Researcher: The target is bS16, a protein of the small ribosomal subunit.

Its sequence is: MVVIRLARHGRKNFPFYKIVVSDSRFSVKKRFIERIGFFNPFSLVKEKKFNINIDRFQYWINKGAKPSDRTRNLISKFNSIDT

The starting antibody Fv is: VH: EVQLVESGGDLVKPGGSLKLSCAASGFTFSEYDMSWVRQTPDKRLEWVATIESDSGSAYYPDSVKGRFTISRDNAKNTLYLQMSSLKSEDSAMYYCARELEVLVPSLAYWGQGTLVTVSA VL: DIVMTQSPSSLTVTAGEKVTMSCTSSQSLYRSNFNSNSLTWYQQKPGQPPKVLIYWAKKRNSGVPDRFTGSGSGTDFTLTISSVQAEDLAVYYCQNANPESATFGGGTKLELK

Predicted structure:
């Protein structure tokens, strides 16, 4: 199953997340199909804290990819406060 | 297939109350934000309320804020609209609607509507 | 609340003509985290619920013909139908698709001569 999920990167205590398309059977750190965005919880600049490529997200949704619960919640949070 | 079925529309007097329901099926209800939108007799569309998928936050236009309450029961796949202090300008067809996708909050799935008439 | 204003309120055209209609918002609809504008265009035919034509101002929804084009940014948006067909006769609505203020425009009715 193809999923859209957060892949944790960065250093201990300073995580940085890539928003990736991957096969749910593989570790997101090792194999993913495409990176389509990021979430940097430690960015002080709102525009650099979160970003997602709408076209690539919708393309994969149309191919049957499933967003993880964490990914859905993150997107929904930024839908509400991005102004 | 996504299905939304509204119910509870009725004729009520000004100052009255009414509770609308929307039964959802064909999708994982708890994953989507849901909205109520009404269409008045002159065909204008008016957004009435939105509730987030986890029931965390609800949003309303100034015209209904304080009078209407959107809620959801994710265990029952049901969306609600509690209306109070109803006015004649609240007369409309009330639609339950689901967003296209979490990243695309456009309202892609609509019910058939339930009619609310507020008249003396 | 964000006010969405559409013009004209109605258009009468001949089949095959190019049609342009306008939607303006009282505030910018640009969403920096998404690098796009949160503007949706709907088509509504009599007896039917609205149908999404264009989302994020410029992105054509699945199954929408190429003759429909969304353009604009910030506060000023345009829906263009390059060659109107009989099946395009409908009311067209714009909407700010931001969940916090999801207001609609007043609509533009498209009629054939």
């Amino acid at each position: 199953m193809v999923v859209i999920r957060l892949a944790r990167h960065g250093r201990k205590n300073f995580p940085f997340y890539k928003i990736v398309v991957s096969d749910s059977r593989f570790s997101v750190k090792k194999r993913f199909i495409e990176r389509i965005g990021f979430f940097n919880p430690f960015s002080l600049v709102k525009e650099k804290k979160f970003n997602i490529n709408i076209d690539r997200f919708q393309y994969w949704i149309n191919k049957g990819a499933k967003p993880s619960d964490r990914t859905r919640n993150l997107i929904s949070k930024f839908n509400s406060i991005d102004t | 297939e996504v299905q939304l079925v509204e119910s509870g529309g009725d004729l009520v007097k000004p100052g009255g109350s009414l509770k609308l329901s929307c039964a959802a099926s064909g999708f994982t209800f708890s994953e989507y934000d849901m909205s109520w939108v009404r269409q008045t007799p002159d065909k204008r569309l008016e957004w009435v309320a939105t509730i987030e998928s986890d029931s965390g936050s609800a949003y309303y236009p100034d015209s209904v804020k304080g009078r209407f309450t959107i809620s959801r029961d994710n265990a029952k796949n049901t969306l609600y609209l509690q209306m109070s202090s109803l006015k004649s300008e609240d007369s409309a067809m009330y639609y339950c609607a689901r967003e296209l996708e979490v990243l695309v909050p456009s309202l892609a799935y609509w019910g058939q509507g339930t009619l609310v008439t507020v008249s003396a | 609340d964000i006010v969405m204003t559409q013009s004209p309120s109605s258009l009468t055209v001949t089949a095959g003509e190019k049609v342009t209609m306008s939607c303006t918002s009282s505030q910018s609809l640009y969403r920096s985290n998404f690098n796009s504008n949160s503007l949706t265009w709907y088509q509504q035919k009599p007896g039917q619920p609205p149908k999404v034509l264009i989302y994020w101002a410029k992105k054509r929804n699945s199954g929408v013909p190429d003759r429909f084009t969304g353009s604009g940014s910030g506060t000023d948006f345009t829906l263009t139908i390059s060659s109107v067909q009989a099946e395009d006769l409908a009311v067209y609505y714009c909407q700010n698709a931001n969940p916090e203020s999801a207001t609609f425009g007043g609509g533009t009715k498209l009629e054939l001569k």

What is the site like?

Modeller: It is mostly helical, mixing hydrophobic and polar side chains. All structures and binding outcomes here are computed, with nothing made or measured. HC and LC mark the binder's heavy and light chains, and unprefixed residues are the target's. Numbering is sequential along each chain.

Researcher: LC Ser32 touches Glu47, LC Asn33 hydrogen-bonds to the Lys46 and Phe50 backbones, and LC Ser36 grazes Ile54. Do LC S32R, N33R and S36Y damage the interface?

Modeller: Yes, predicted binding suffers. No reliable pose emerges, though three larger side chains might crowd the loop.

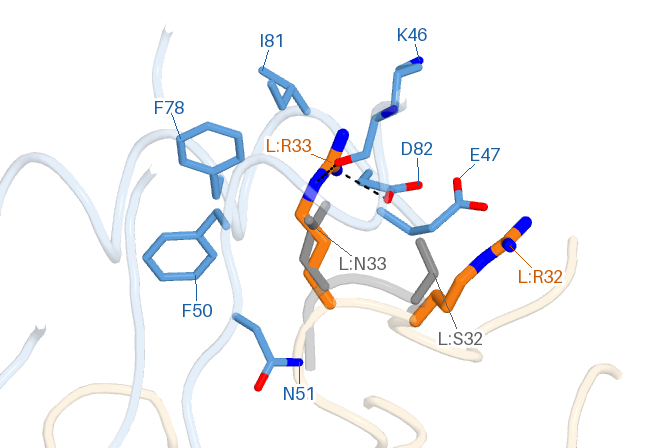
LC N33R and S32R near Lys46, Glu47 and Phe50, with old side chains gray, new ones orange and target residues blue. Dashes in these pictures mark polar contacts in a single prediction; only those that persist from model to model count as bonds in the text.

Researcher: HC Glu101 salt-bridges Arg72, HC Leu103 contacts Ile52, Ile54, Phe57 and Ile75, and LC Glu100 touches Ser80. Do HC E101V and L103Y with LC E100Y improve recognition?

Modeller: No, modelled recognition worsens greatly, and the pose is uncertain. Losing the salt bridge or crowding that hydrophobic patch could be responsible.

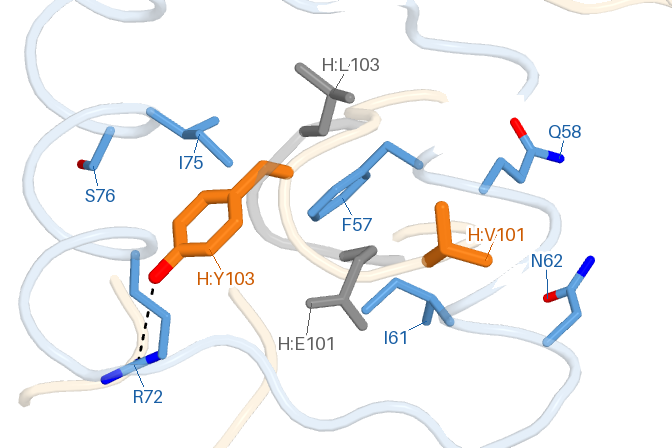
HC L103Y and E101V near Phe57, Arg72 and Ile75.

Researcher: HC Pro105 has no steady target contact. Does HC P105Q make a weaker binder?

Modeller: Yes, weaker by prediction. There is no dependable pose to explain it; proline may help shape the loop in this background.

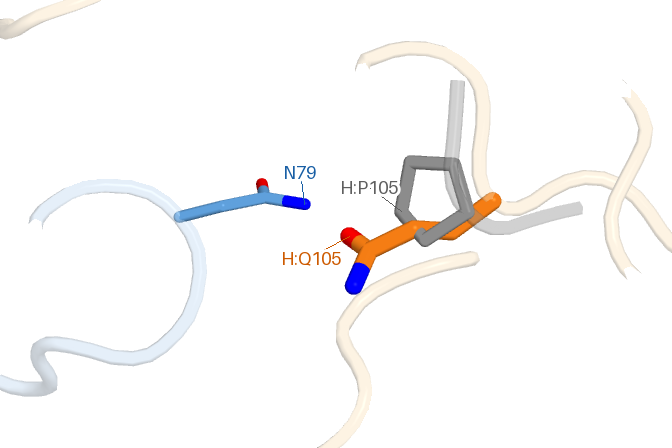
HC P105Q beside Asn79.

Researcher: LC Phe34 lies against Phe50, Ile52, Ile54, Phe78 and Asn79. Does LC F34Y strengthen, weaken or preserve binding?

Modeller: It weakens it, by this estimate. The pose is unresolved, but the added hydroxyl may be costly to bury among hydrophobic residues.

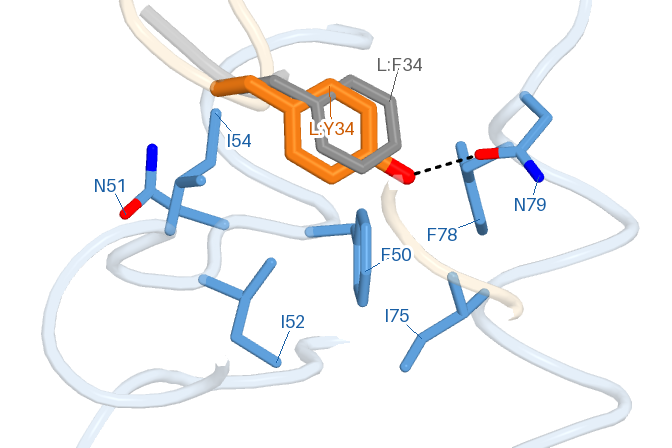
LC F34Y near Phe50, Ile52 and Phe78.

Researcher: How does LC E100K, replacing the glutamate against Ser80, alter recognition?

Modeller: Predicted recognition improves greatly, and this mutant becomes the incumbent, the base for further edits. Lysine also touches Ser80, so contacts alone don't explain the gain. Its positive charge may suit the nearby Asp82 and C-terminus.

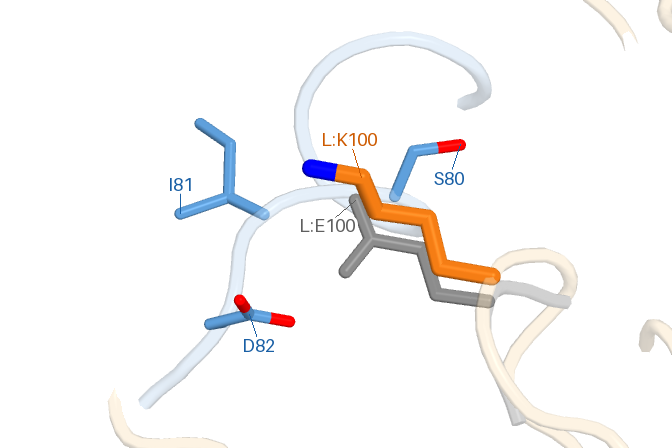
LC E100K near Ser80, Ile81 and Asp82.

Researcher: HC Tyr32 grazes Arg72, HC Leu103 occupies the hydrophobic patch, and LC Ser32 touches Glu47. Would HC Y32E and L103F with LC S32R outcompete the incumbent?

Modeller: No, the mutant is predicted to lose badly, with no trustworthy pose. An aromatic ring may overfill the leucine's space, but that edit isn't isolated.

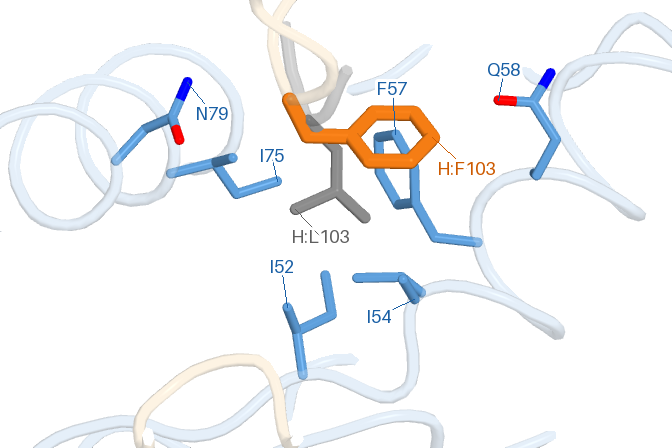
HC L103F near Ile52, Phe57 and Ile75.

Researcher: HC Val102 hydrogen-bonds through its backbone to Asn79, LC Arg31 bonds to the Phe78, Asn79 and Ile81 backbones, and LC Trp56 touches Ile54. Do HC V102P with LC R31D and W56I harm the interface?

Modeller: Yes, computed binding suffers severely. The pose is uncertain, but proline lacks a backbone NH and aspartate cannot donate arginine's hydrogen bonds, so both are suspects.

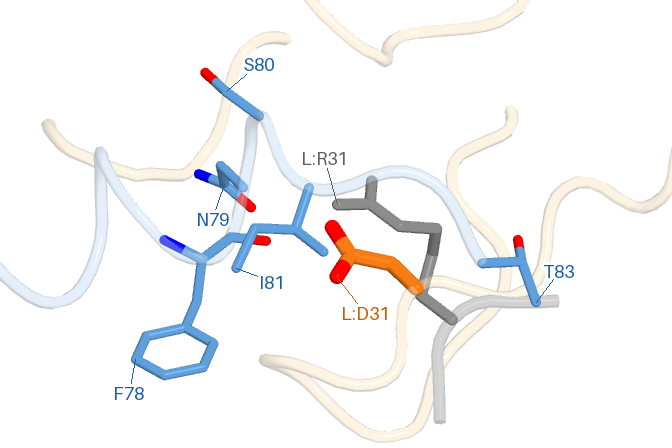
LC R31D, laid onto the earlier design's pose, near Phe78, Asn79 and Ile81.

Researcher: HC Asp54 hydrogen-bonds to Asn73, HC Val104 brushes Gln58, and LC Ala102 has no stable contact. Do HC D54G and V104I with LC A102G confer better recognition?

Modeller: No, predicted recognition worsens. Isoleucine rests against Gln58, but the Asn73 bond disappears. Two new glycines may also loosen their loops.

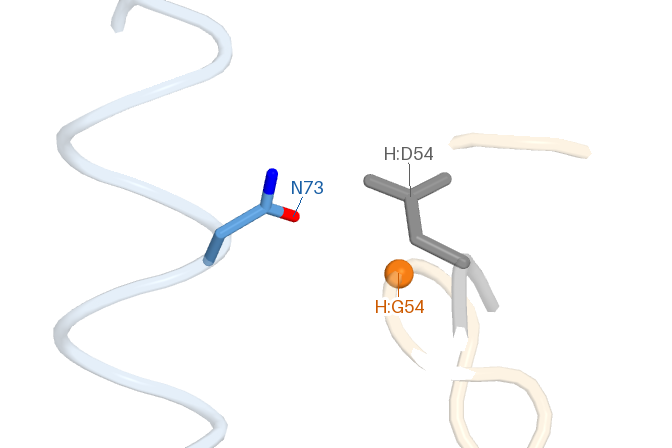
HC D54G beside Asn73.

Researcher: HC Glu31 salt-bridges Lys66, HC Asp33 grazes Ser76, and LC Phe34 contacts Phe50, Ile52, Phe78 and Asn79. Do HC E31M and D33G with LC F34L weaken the binder?

Modeller: Yes, it is predicted to be much weaker. Methionine lies against Arg72 but forfeits the salt bridge, while leucine trades the ring's contacts for Ile54 alone. Either loss could matter.

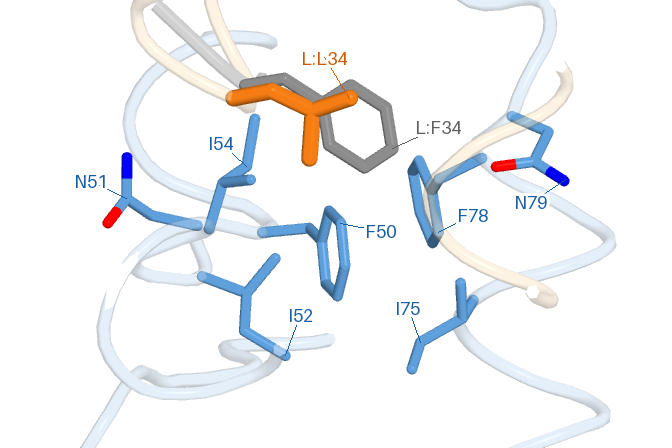
LC F34L near Phe50, Ile54 and Phe78.

Researcher: HC Asp54 bonds to Asn73, HC Leu100 has no steady partner, and HC Glu101 now touches Ile61. What is your estimate for HC D54S, L100Q and E101N?

Modeller: Predicted binding strengthens, making this the incumbent. HC Ser54 hydrogen-bonds to Ser76 and HC Asn101 to Gln58, which HC Gln100 also brushes. Neutral polar groups seem to suit these helix residues, though the edits share the credit.

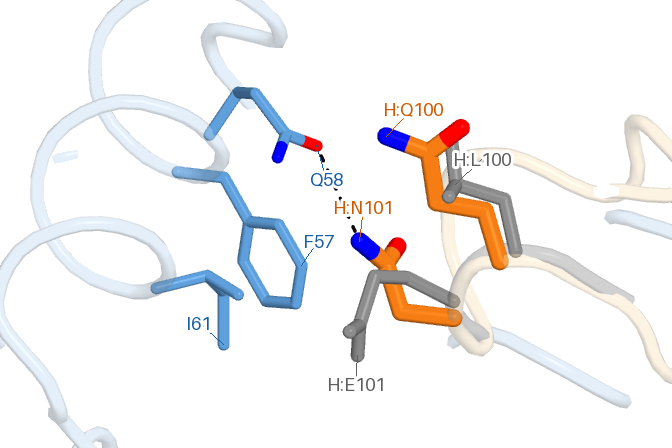
HC E101N and L100Q near Phe57, Gln58 and Ile61.

Researcher: LC Asn33 bonds to the Phe50 backbone and touches Phe78. How does LC N33S affect recognition?

Modeller: Modelled recognition is about unchanged, so the incumbent stays. Serine keeps Phe78 and hydrogen-bonds to Asp82 instead, apparently an even trade.

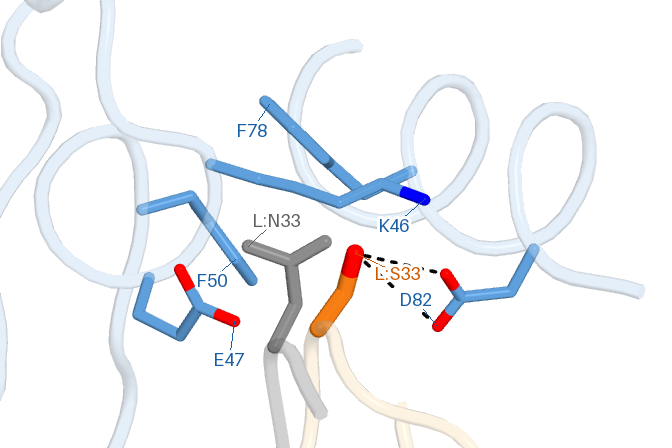
LC N33S near Phe50, Phe78 and Asp82.

Researcher: HC Glu52 grazes Ser76 and Ser80, LC Phe34 holds its hydrophobic contacts, and LC Pro99 brushes Asn79. Would HC E52Q with LC F34S and P99L beat the incumbent?

Modeller: No, that mutant is expected to lose. Glutamine hydrogen-bonds to Ser76 and serine to Asn79, while leucine scarcely reaches Ser76. These gains probably cannot replace the ring's packing.

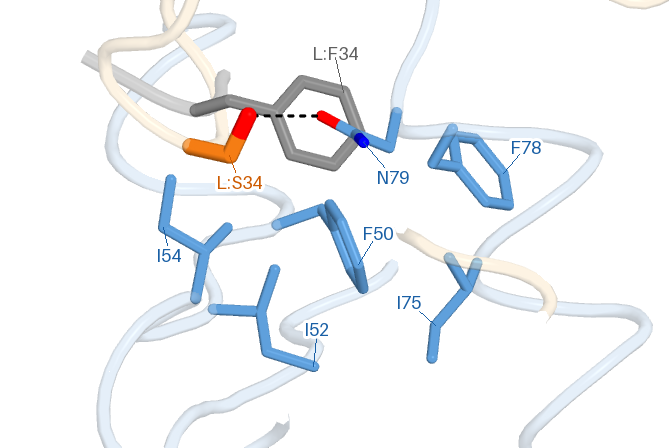
LC F34S near Phe50, Phe78 and Asn79.

Researcher: HC Pro105 lacks a steady contact, LC Asn33 meets Phe50 and Phe78, and LC Asn98 grazes Asn79. Do HC P105Q with LC N33S and N98H damage the interface?

Modeller: No, predicted binding benefits, and all three enter the incumbent. HC Gln105 hydrogen-bonds to Asn79, LC His98 to its backbone, and LC Ser33 to Asp82. HC P105Q alone hurts the starting design and LC N33S alone is neutral, so the gain may depend on the combination or on earlier edits.

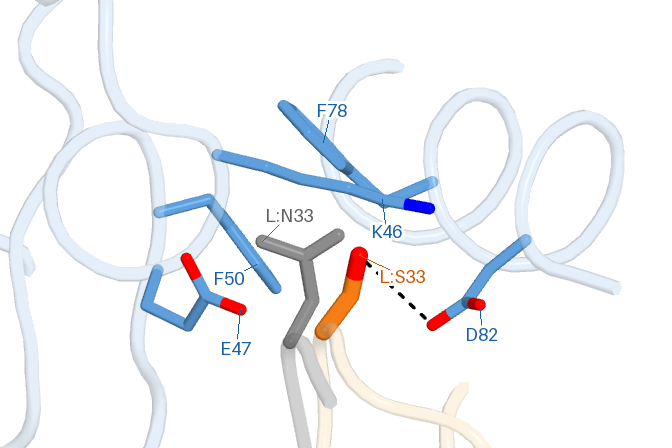
LC N33S with Phe50, Phe78 and Asp82.

Researcher: LC Arg31 now bonds to the Asn79 and Asp82 backbones. Does LC R31L improve recognition?

Modeller: No, computed recognition worsens. Leucine only skims Asn79, Ser80 and Ile81, and LC Ser33 loses its Asp82 bonds too. Arginine's hydrogen-bond donors probably anchor this loop to the target's tail.

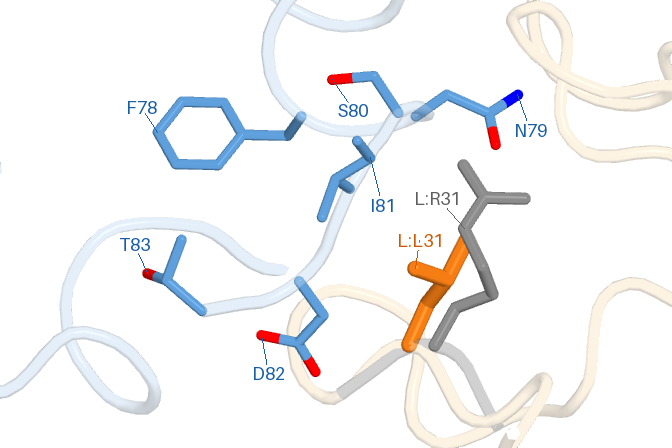
LC R31L near Asn79, Ile81 and Asp82.

Researcher: HC Glu52 bonds to Ser80, LC Ser33 to Asp82, and LC His98 to Asn79. Do HC E52R with LC S33R and H98I give a weaker binder?

Modeller: No, predicted binding is about the same, and the incumbent remains. HC Arg52 hydrogen-bonds to Ser76 and LC Arg33 lies against Lys46 and Phe78, while LC Ile98 has no steady partner. Gains may offset losses.

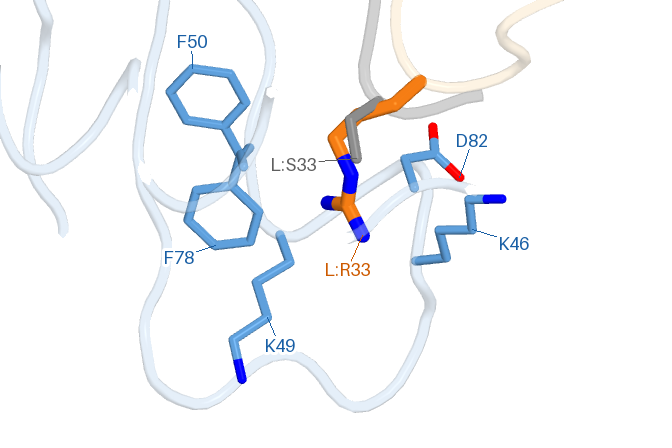
LC S33R near Lys46, Phe78 and Asp82.

Researcher: HC Leu103 sits in the hydrophobic patch, LC Lys59 salt-bridges Asp55, and LC His98 bonds to Asn79. Do HC L103V with LC K59T and H98N strengthen, weaken or preserve binding?

Modeller: They preserve it, by this prediction, and are not carried forward. Valine keeps all the leucine's partners. The salt bridge and histidine bond vanish, suggesting neither is essential here.

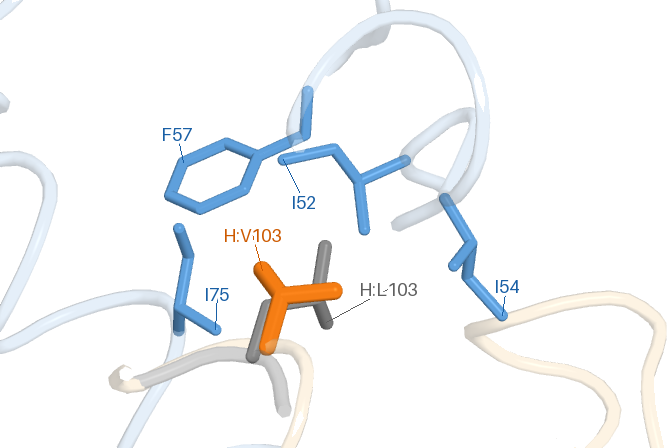
HC L103V among Ile52, Ile54, Phe57 and Ile75.

Researcher: HC Glu52 bonds to Ser80, HC Val104 brushes Gln58, and HC Gln105 bonds to Asn79. How do HC E52S, V104S and Q105L change recognition?

Modeller: Predicted recognition worsens. The serines only graze Ser76 and Gln58, and leucine touches Asn79 without bonding. The lost hydrogen bonds are a plausible cause.

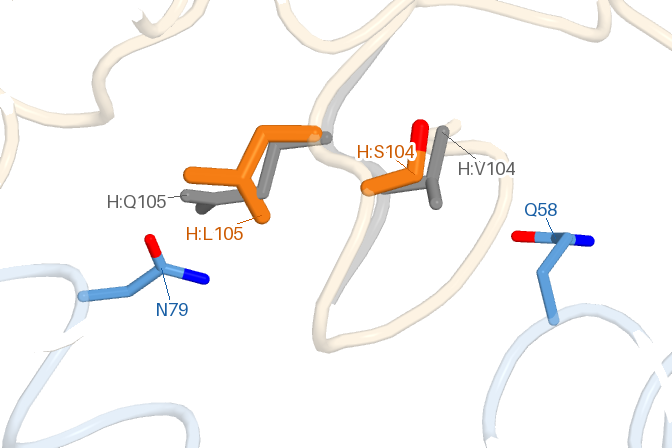
HC Q105L and V104S near Gln58 and Asn79.

Researcher: Which design is best overall?

Modeller: The incumbent, carrying HC D54S, L100Q, E101N and P105Q with LC N33S, N98H and E100K. It is predicted to bind far better than the start, with a confidently modelled interface.

Its sequence is: VH: EVQLVESGGDLVKPGGSLKLSCAASGFTFSEYDMSWVRQTPDKRLEWVATIESSSGSAYYPDSVKGRFTISRDNAKNTLYLQMSSLKSEDSAMYYCAREQNVLVQSLAYWGQGTLVTVSA VL: DIVMTQSPSSLTVTAGEKVTMSCTSSQSLYRSSFNSNSLTWYQQKPGQPPKVLIYWAKKRNSGVPDRFTGSGSGTDFTLTISSVQAEDLAVYYCQNAHPKSATFGGGTKLELK

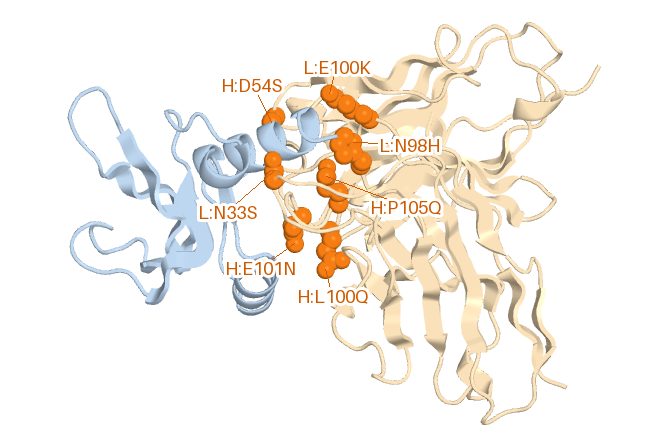
The final complex, with the target pale blue, the binder pale orange and side chains that differ from the start as orange spheres.

Researcher: What does this target want from a binder?

Modeller: The predictions favor a hydrophobic centre: HC Val102 against Ile75, leucine or valine at HC 103 against Ile52, Ile54 and Phe57, and LC Phe34 against Phe50 and Phe78. Around it, they favor lysine over glutamate at LC 100, arginine at LC 31 for the tail's backbone, and neutral hydrogen-bonding side chains at HC 54, 101 and 105, although support for those three comes from combined edits. LC 33, 59 and 98 appear more tolerant.

They disfavor tyrosine at LC 34 and leucine at LC 31. With less certainty, because other edits accompany them, they also argue against smaller residues at LC 34, aromatics at HC 103 and proline at HC 102.